# Nanobody mutations against a DUF2249 domain-containing protein

## Target and site

The target is a DUF2249 domain-containing protein from Microbacteriaceae, and the binder is a nanobody, a single antibody domain that makes contact mainly through three loops, CDR1 to CDR3. Structures and effects on binding alike come from computation, the latter from a modelled interface score, and nothing here has been measured in a laboratory. Residues are numbered sequentially along each chain, not by an antibody scheme.

Target sequence: MTAETINLSVSRPGAGPDAAPANAPAAHACACGHDDAETIVLDSRPIPHAIRHATIFGALGAIQPGFTLDLVASHNPLPLLGQLEAARPGDFAVSYLESGPETWTVRLTRAN

Starting nanobody sequence: EVQLVESGGGLVQAGGSLRLSCVASGITIGNKLLAWYRQPPGNERDWVATIVDSDTAYADSVKGRFTVSRDNAKNTLYLQMNSLEPEDTATYYCWDYENRIWGQGTLVTVSS

Backbone model:
Amino acid sequence: MTAETINLSVSRPGAGPDAAPANAPAAHACACGHDDAETIVLDSRPIPHAIRHATIFGALGAIQPGFTLDLVASHNPLPLLGQLEAARPGDFAVSYLESGPETWTVRLTRAN
Amino acid sequence: EVQLVESGGGLVQAGGSLRLSCVASGITIGNKLLAWYRQPPGNERDWVATIVDSDTAYADSVKGRFTVSRDNAKNTLYLQMNSLEPEDTATYYCWDYENRIWGQGTLVTVSS
Repeated sequence: MTAETINLSVSRPGAGPDAAPANAPAAHACACGHDDAETIVLDSRPIPHAIRHATIFGALGAIQPGFTLDLVASHNPLPLLGQLEAARPGDFAVSYLESGPETWTVRLTRAN
Repeated sequence: EVQLVESGGGLVQAGGSLRLSCVASGITIGNKLLAWYRQPPGNERDWVATIVDSDTAYADSVKGRFTVSRDNAKNTLYLQMNSLEPEDTATYYCWDYENRIWGQGTLVTVSS
């Protein structure tokens, strides 16, 4: 199966997989529907501290209802979760896939 | 039926202390991801503190003054508030991330 699951196939605008050098990893375009669960993994550990919060919130704002982002962090991201619910009441369901001590993975599912 | 009921609010002078309670029914709070939020008069709901298992986190504005804890035998979440300031005046709510439910809120008024 090509990396282009179902929705990627539909959105081929002519031919070339153009975005190879995308310093913008086509974050908006790569959130594609696939045969399975629509899950995006965002590893926050290499993101510089100065932009980490804004980057994560931006990514979550791009998630459509019914889609899921798995956030990977080096610490339990409790402040982020608290601020997320304040900023976007009721939008995300939260569950832990991995609970440390070295790596936390938090599944954030857009409910609305 | 799942319910969260806050209590312990009231009028207190600046520098004083209060302990808020959030009693859960219909669920066991266990080690769940739970939080306290507050809504100052005329403003949006702000995050205060979060607890999961033994991990806690606090908004910068309350660090060192507020402590979140739980007593599983009483199925109750607590917020100990010390060194209260007029800016802490708000309706305080508890939040269950898993069931996505709020309590009714309890009003805290801190007078100078």

The modelled site combines a helical stretch of the target, from Leu78 to Ala86, with a neighboring strand that includes Ala93, Val94 and Tyr96. Much of this surface is nonpolar. Its polar features include the side chains of Asn76 and Glu85 and the exposed backbone of Leu81 and Gly82.

In the starting design, binder Leu33 in CDR1 packs on target Val94 and Tyr96. From CDR2, Thr50, Val52 and Ala57 cover target Leu78, with Ala57 also reaching Pro79, while Asp55 hydrogen-bonds to Asn76. From CDR3, Tyr97 packs on Leu81 and Val94 and hydrogen-bonds to the backbone of Leu81 and Gly82; Arg100 lies against Ala93, and Trp95 against Glu85. Framework residues Tyr37, Trp47 and Trp102 complete the contact along the helix. This design is the first current lead.

## 1. Leu33Tyr

Round 1 makes a single CDR1 mutation, Leu33Tyr. It is predicted to be severely harmful, and the starting design remains the current lead. Leu33 packs on target Val94 and Tyr96, whereas the model finds no reliable placement for the variant, so Tyr33 has no contacts to interpret. A likely reason is that tyrosine is larger than leucine and brings a polar hydroxyl to a mostly nonpolar spot.

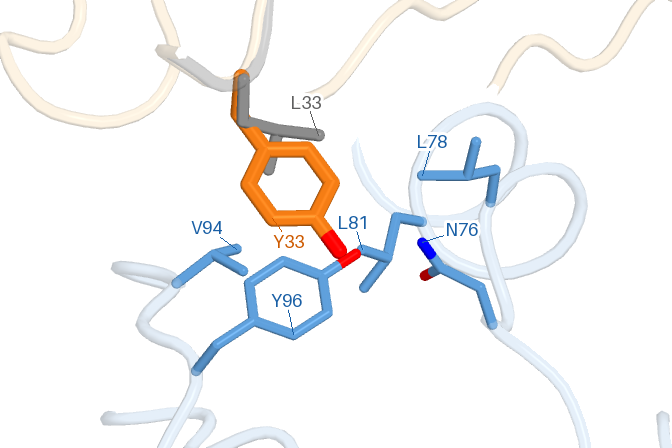
Close-up of Leu33Tyr laid onto the earlier design's pose, with the old side chain gray, the new one orange, and target residues Asn76, Leu78, Leu81, Val94 and Tyr96 blue. Dashes in these pictures mark polar contacts in a single prediction; the discussion ignores those that don't recur across predictions.

## 2. Leu33Tyr + Tyr97Ile

Round 2 pairs Leu33Tyr in CDR1 with Tyr97Ile in CDR3. The calculation strongly disfavors the pair, and the current lead is unchanged. Besides the Leu33 packing, the mutations replace a tyrosine that packs on target Leu81 and Val94 and hydrogen-bonds to the backbone of Leu81 and Gly82. Isoleucine's side chain cannot form such hydrogen bonds. Even so, Leu33Tyr alone already has a large negative effect, and the pair yields no dependable pose, so the share due to Tyr97Ile stays unknown.

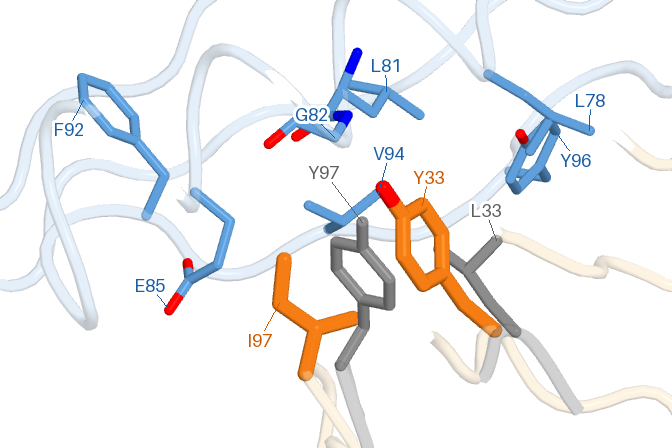
Close-up of Leu33Tyr + Tyr97Ile, with target residues Leu78, Leu81, Gly82, Glu85, Phe92, Val94 and Tyr96.

## 3. Leu33Ala + Thr50Asp

Round 3 combines Leu33Ala in CDR1 with Thr50Asp in CDR2. The modelled interaction becomes much weaker, and the starting design still leads. Leu33 covers target Val94 and Tyr96, and Thr50 packs on target Leu78; neither replacement can be placed with confidence. Alanine offers less nonpolar surface, and aspartate sets a negative charge near a leucine, so either change could plausibly hurt. The pair does not show which one matters more.

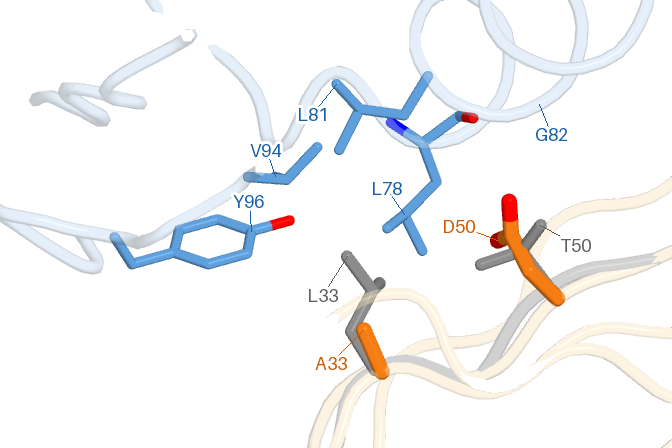
Close-up of Leu33Ala + Thr50Asp laid onto the earlier design's pose, with target residues Leu78, Leu81, Gly82, Val94 and Tyr96.

## 4. Leu33Phe + Arg100Lys

Round 4 joins Leu33Phe in CDR1 to Arg100Lys in CDR3. Together they are expected to reduce affinity greatly, and the current lead stays in place. Phenylalanine remains nonpolar but is bulkier than the leucine that packs on target Val94 and Tyr96. Lysine keeps the positive charge of Arg100, which lies against target Ala93. Tight space around residue 33 may contribute, but without a trustworthy pose or separate tests, neither mutation can be singled out.

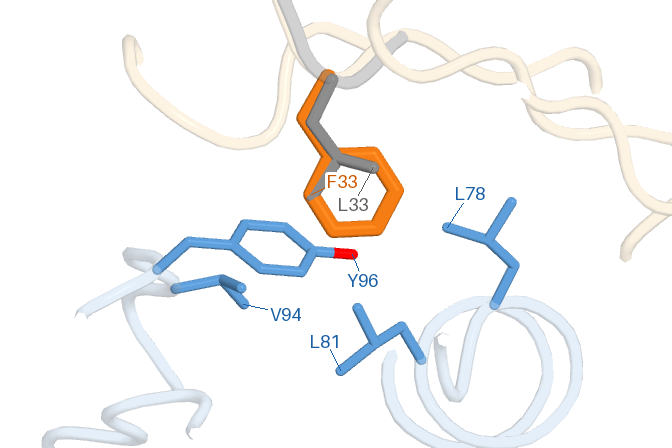
Close-up of Leu33Phe laid onto the earlier design's pose, with target residues Leu78, Leu81, Val94 and Tyr96.

## 5. Thr56Arg

Round 5 changes one CDR2 residue, Thr56Arg. The predicted effect is positive, and the variant becomes the current lead. Thr56 sits at the edge of the interface, with only marginal contact to target Leu78, and Arg56 does no more. The mutation adds length and a positive charge, but the listed contacts do not explain the gain.

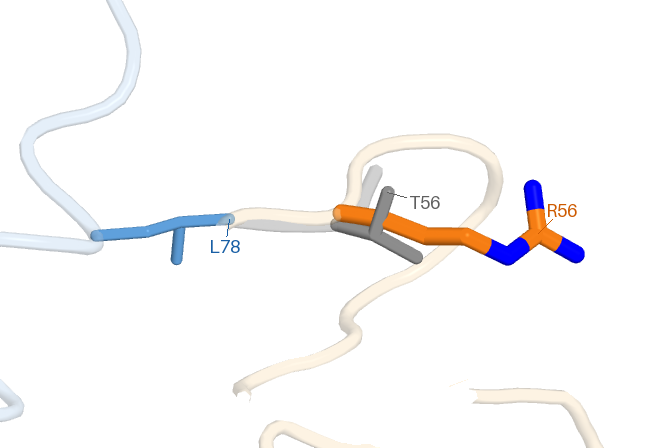
Close-up of Thr56Arg, with target residue Leu78.

## 6. Val52Arg

Round 6 adds Val52Arg, also in CDR2, to the Thr56Arg design. This mutation is favored by the calculation, and the current lead now carries both arginines. Val52 packs on target Leu78. Arg52 instead packs on target Tyr96 and hydrogen-bonds to Ser99, while binder Tyr97 loses its packing on Val94. The longer, polar side chain probably helps by reaching a partner that valine cannot hydrogen-bond, and the predicted benefit outweighs the contact lost in CDR3.

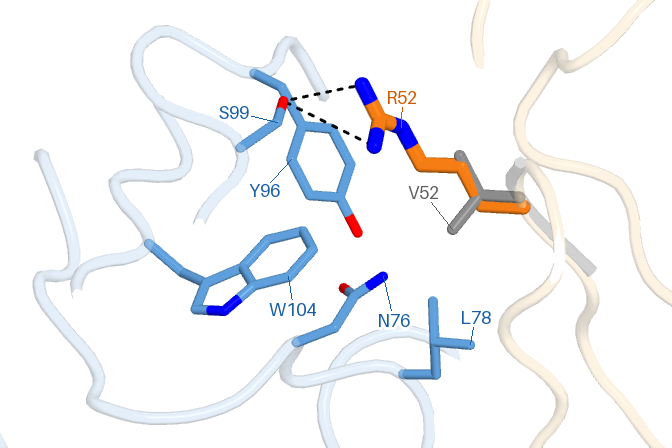
Close-up of Val52Arg, with target residues Asn76, Leu78, Tyr96, Ser99 and Trp104.

## 7. Arg52His

Round 7 revisits the same position with Arg52His. The predicted effect is close to neutral, so the lead with Arg52 is retained. His52 gives up the hydrogen bond to target Ser99 but forms one to Asn76, and it packs on both Leu78 and Tyr96. Elsewhere, binder Tyr97 loses its hydrogen bond to the backbone of Gly82. Histidine is both polar and aromatic, which suits this mixed set of neighbors; its local gains and the loss in CDR3 may roughly cancel.

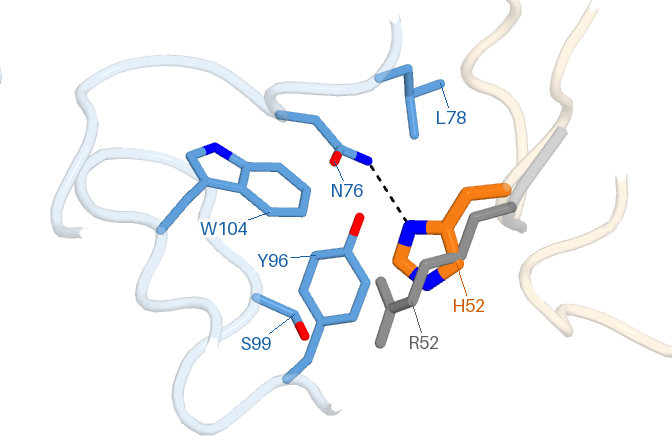
Close-up of Arg52His, with target residues Asn76, Leu78, Tyr96, Ser99 and Trp104.

## 8. Asp55Ser

Round 8 tests Asp55Ser in CDR2. The mutation is predicted to be harmful, and the current lead keeps Asp55. The aspartate hydrogen-bonds to target Asn76; Ser55 makes only slight contact with Asn76 and Leu78. Serine is polar too, but it is shorter and uncharged, and the lost hydrogen bond is the likeliest cause of the weaker prediction.

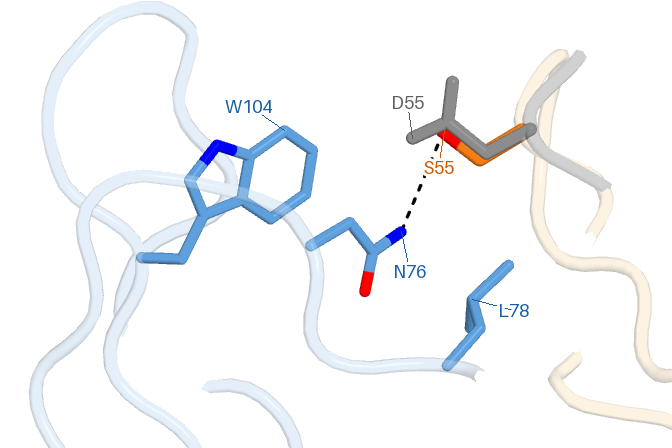
Close-up of Asp55Ser, with target residues Asn76, Leu78 and Trp104.

## 9. Thr50Tyr

Round 9 places a large aromatic residue in CDR2 through Thr50Tyr. A large loss of affinity is expected, and the current lead does not change. Thr50 is a compact residue packed on target Leu78. With Tyr50, the model no longer settles on a credible arrangement. Because this mutation stands alone, the result belongs to it, and the added bulk is a reasonable suspect.

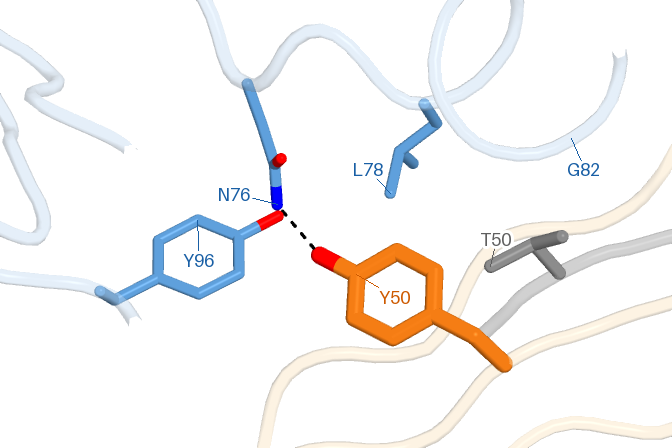
Close-up of Thr50Tyr, with target residues Asn76, Leu78, Gly82 and Tyr96.

## 10. Arg52His + Arg100Leu

Round 10 brings back Arg52His in CDR2, now alongside Arg100Leu in CDR3. The modelled interaction gets stronger, and the pair is carried forward, giving a lead with His52, Arg56 and Leu100. His52 again hydrogen-bonds to target Asn76 and packs on Leu78 and Tyr96, in place of Arg52's contacts with Tyr96 and Ser99. Arg100 hydrogen-bonds to the backbone of Gly90, whereas Leu100 packs on Ala93.

Binder Tyr97 also shifts: it loses the hydrogen bond to the backbone of Gly82, but packs on Val94 and pairs with it backbone to backbone. Arg52His alone is nearly neutral in round 7, so the gain depends on Arg100Leu or on the two acting together. A nonpolar leucine against alanine is a plausible contributor, though Arg100Leu is not tested by itself.

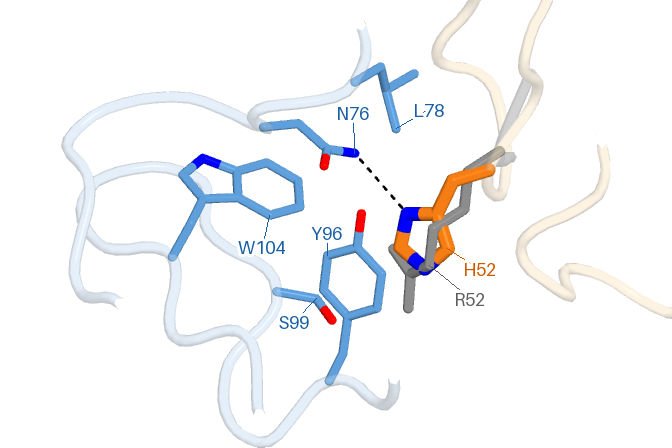
Close-up of Arg52His, with target residues Asn76, Leu78, Tyr96, Ser99 and Trp104.

## 11. Tyr97Leu + Glu98Asp

Round 11 alters two neighbors in CDR3, Tyr97Leu and Glu98Asp. The predicted effect is strongly negative, leaving the current lead as it was. Tyr97 packs on target Leu81 and Val94 and shares a backbone hydrogen bond with Val94. Leu97 packs on Glu85 instead, and binder Trp102 loses its own packing on Glu85. Residue 98 has little contact before or after. The loss of tyrosine's contacts with the strand and helix is the more visible change, although the pair does not isolate its effect.

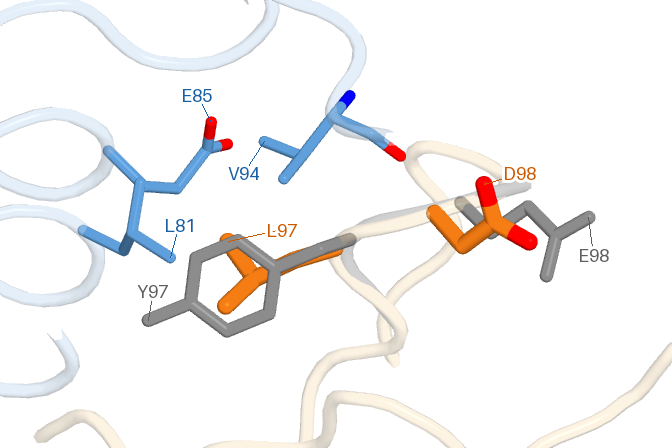
Close-up of Tyr97Leu + Glu98Asp, with the old binder laid onto the new pose and target residues Leu81, Glu85 and Val94.

## 12. Asp55Val + Tyr97Arg

Round 12 couples Asp55Val in CDR2 with Tyr97Arg in CDR3. The calculation disfavors this combination by a wide margin, and the lead stands. Asp55 supplies a hydrogen bond to target Asn76 that valine's side chain cannot make, while Tyr97 provides packing on Leu81 and Val94. Neither new residue is positioned reliably. Losing the polar contact at 55 probably matters, but the size of the effect cannot be divided between the two.

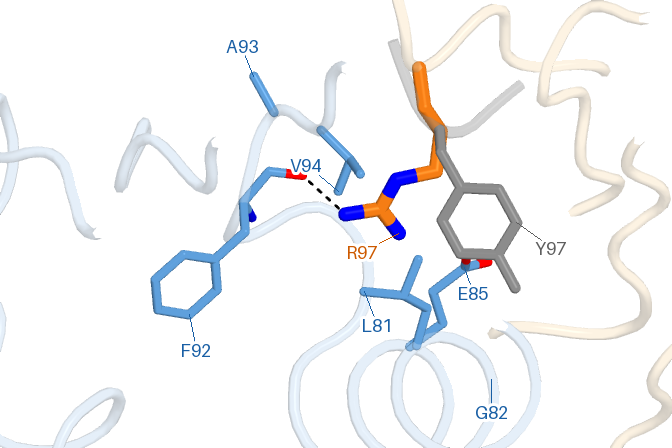
Close-up of Tyr97Arg, with target residues Leu81, Gly82, Glu85, Phe92, Ala93 and Val94.

## 13. Asp55Asn + Leu100Pro

Round 13 tries Asp55Asn in CDR2 with Leu100Pro in CDR3. A severe weakening is predicted, so Asp55 and Leu100 both stay in the lead. Asparagine is close to aspartate in size and still polar, but lacks its charge. Proline is nonpolar like leucine, yet it restricts the backbone. That rigidity might disturb CDR3, where Leu100 packs on target Ala93. With no dependable pose, this remains a guess, and the pair does not show whether asparagine at 55 is tolerable.

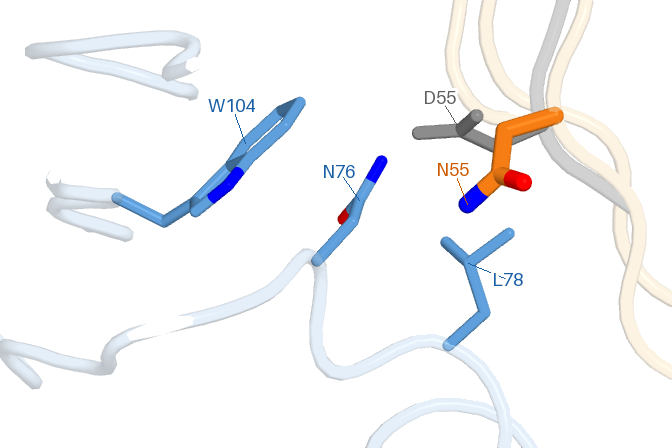
Close-up of Asp55Asn laid onto the earlier design's pose, with target residues Asn76, Leu78 and Trp104.

## 14. Thr50Pro

Round 14 returns to CDR2 with Thr50Pro. The mutation is predicted to be essentially harmless but brings no clear gain, so threonine remains in the lead. Pro50 packs on target Leu78, just as Thr50 does. Around it, binder Asp55 gains packing on Asn76, while His52 loses its packing on Leu78. Proline is compact and nonpolar, which probably explains why the Leu78 contact survives.

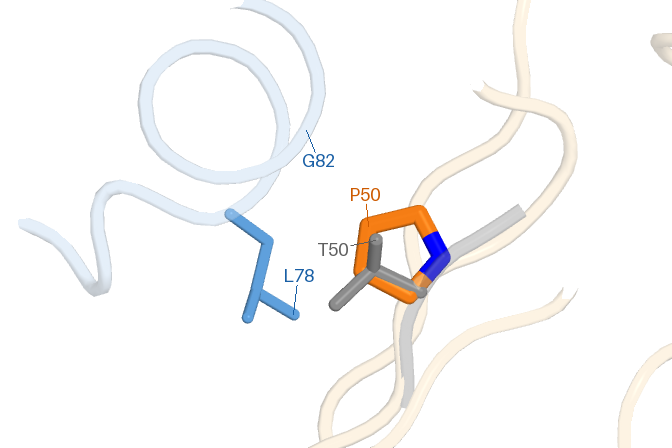
Close-up of Thr50Pro, with target residues Leu78 and Gly82.

## 15. Tyr97Arg + Leu100Tyr

Round 15 changes two CDR3 residues, Tyr97Arg and Leu100Tyr. Together they are expected to reduce affinity, and the lead is kept. Arg97 forms a salt bridge with target Glu85, hydrogen-bonds to the backbone of Phe92 and still packs on Val94. Tyr100 hydrogen-bonds to Glu85 and to the backbone of Gly90, and packs on both residues.

Set against these additions, Tyr97's packing on Leu81 and Leu100's on Ala93 disappear, and binder Leu33 trades Leu81 and Val94 for Leu78. The new polar contacts apparently do not repay the lost nonpolar ones, though the pair leaves each mutation's share open.

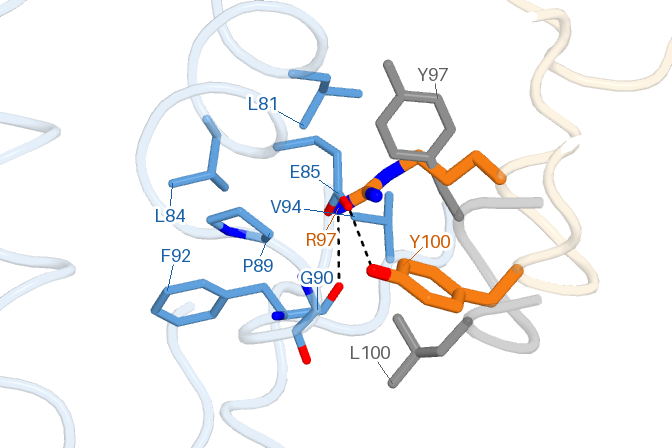
Close-up of Tyr97Arg + Leu100Tyr, with target residues Leu81, Leu84, Glu85, Pro89, Gly90, Phe92 and Val94.

## 16. His52Val + Leu100Ala

Round 16 pairs His52Val in CDR2, which restores the starting residue there, with Leu100Ala in CDR3. The modelled interaction is much weaker, and the current lead holds. His52 hydrogen-bonds to target Asn76 and packs on Leu78 and Tyr96; Leu100 packs on Ala93. Valine's side chain cannot hydrogen-bond, and alanine has less nonpolar surface than leucine, so both changes may contribute. The variant has no reliable pose that could separate them.

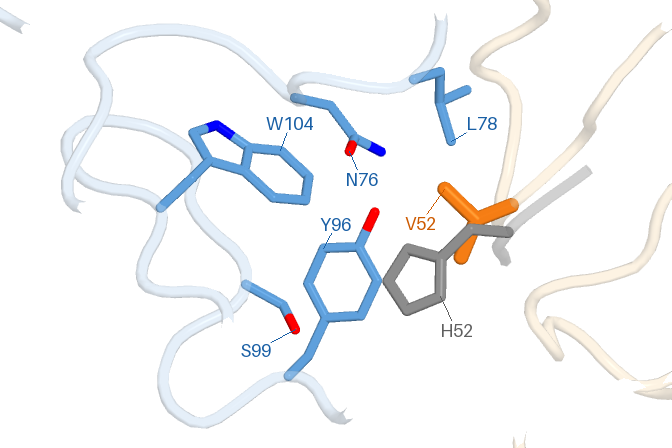
Close-up of His52Val, with target residues Asn76, Leu78, Tyr96, Ser99 and Trp104.

## 17. Glu98Thr

Round 17 makes one CDR3 mutation, Glu98Thr. The calculation sees practically no difference, and the lead retains Glu98. The glutamate only grazes target Ala93 and Val94, whereas Thr98 hydrogen-bonds to the backbone of Val94. The added contact brings no predicted benefit, and the contacts alone do not say why.

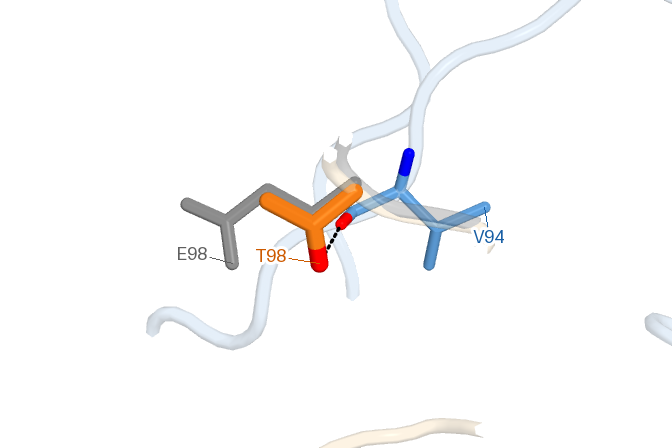
Close-up of Glu98Thr, with target residue Val94.

## Resulting design

The overall best is the lead from round 10, which differs from the starting nanobody by Val52His, Thr56Arg and Arg100Leu. Its predicted improvement over the start is large, and its interface is modelled with confidence. Whether it binds in reality is unknown.

Final nanobody sequence: EVQLVESGGGLVQAGGSLRLSCVASGITIGNKLLAWYRQPPGNERDWVATIHDSDRAYADSVKGRFTVSRDNAKNTLYLQMNSLEPEDTATYYCWDYENLIWGQGTLVTVSS

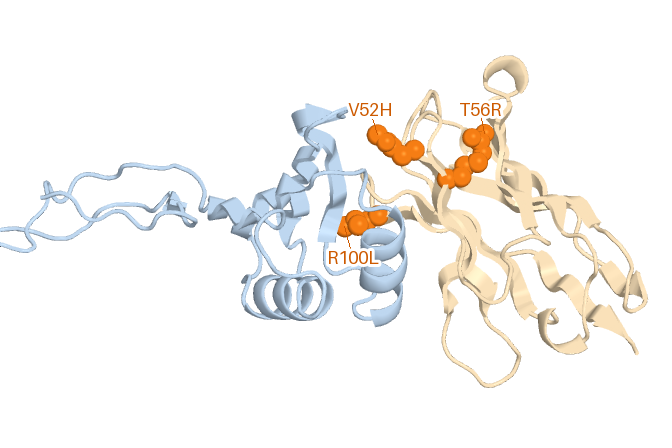
The whole final complex, with the target pale blue, the binder pale orange, and the side chains that differ from the start shown as orange spheres.

## What this target wants from a binder

The predictions favor a binder that covers the nonpolar helix and strand while placing a few polar groups precisely. At position 33, leucine suits target Leu81, Val94 and Tyr96. Tyrosine is strongly disfavored on its own; alanine and phenylalanine appear only in failing pairs, so their individual effects are less certain.

In CDR2, position 50 calls for a compact side chain against Leu78: threonine and proline score alike, tyrosine is strongly disfavored, and aspartate is doubtful. Position 52 benefits from a side chain that combines polar reach with packing. Arginine improves on valine, and histidine performs about as well as arginine while contacting Asn76, Leu78 and Tyr96. Position 55 favors aspartate for its hydrogen bond to Asn76; serine is worse, while valine and asparagine are tested only in pairs. Arginine at 56 is favored for reasons the contacts do not reveal.

In CDR3, tyrosine at 97 is the safest choice, since every pair that replaces it fares worse, though no variant isolates it. Leucine at 100 fits beside Ala93 and belongs to the best combination, but its own contribution is likewise unproven. Position 98 tolerates threonine.

Tyr37, Trp47, Ala57, Trp95 and Trp102 also support the modelled interface. They are never varied, so keeping them is a cautious choice, not a tested rule. The main things to avoid are excess bulk at 50, tyrosine at 33, and giving up nonpolar contacts around Leu81, Ala93 and Val94 for new polar ones.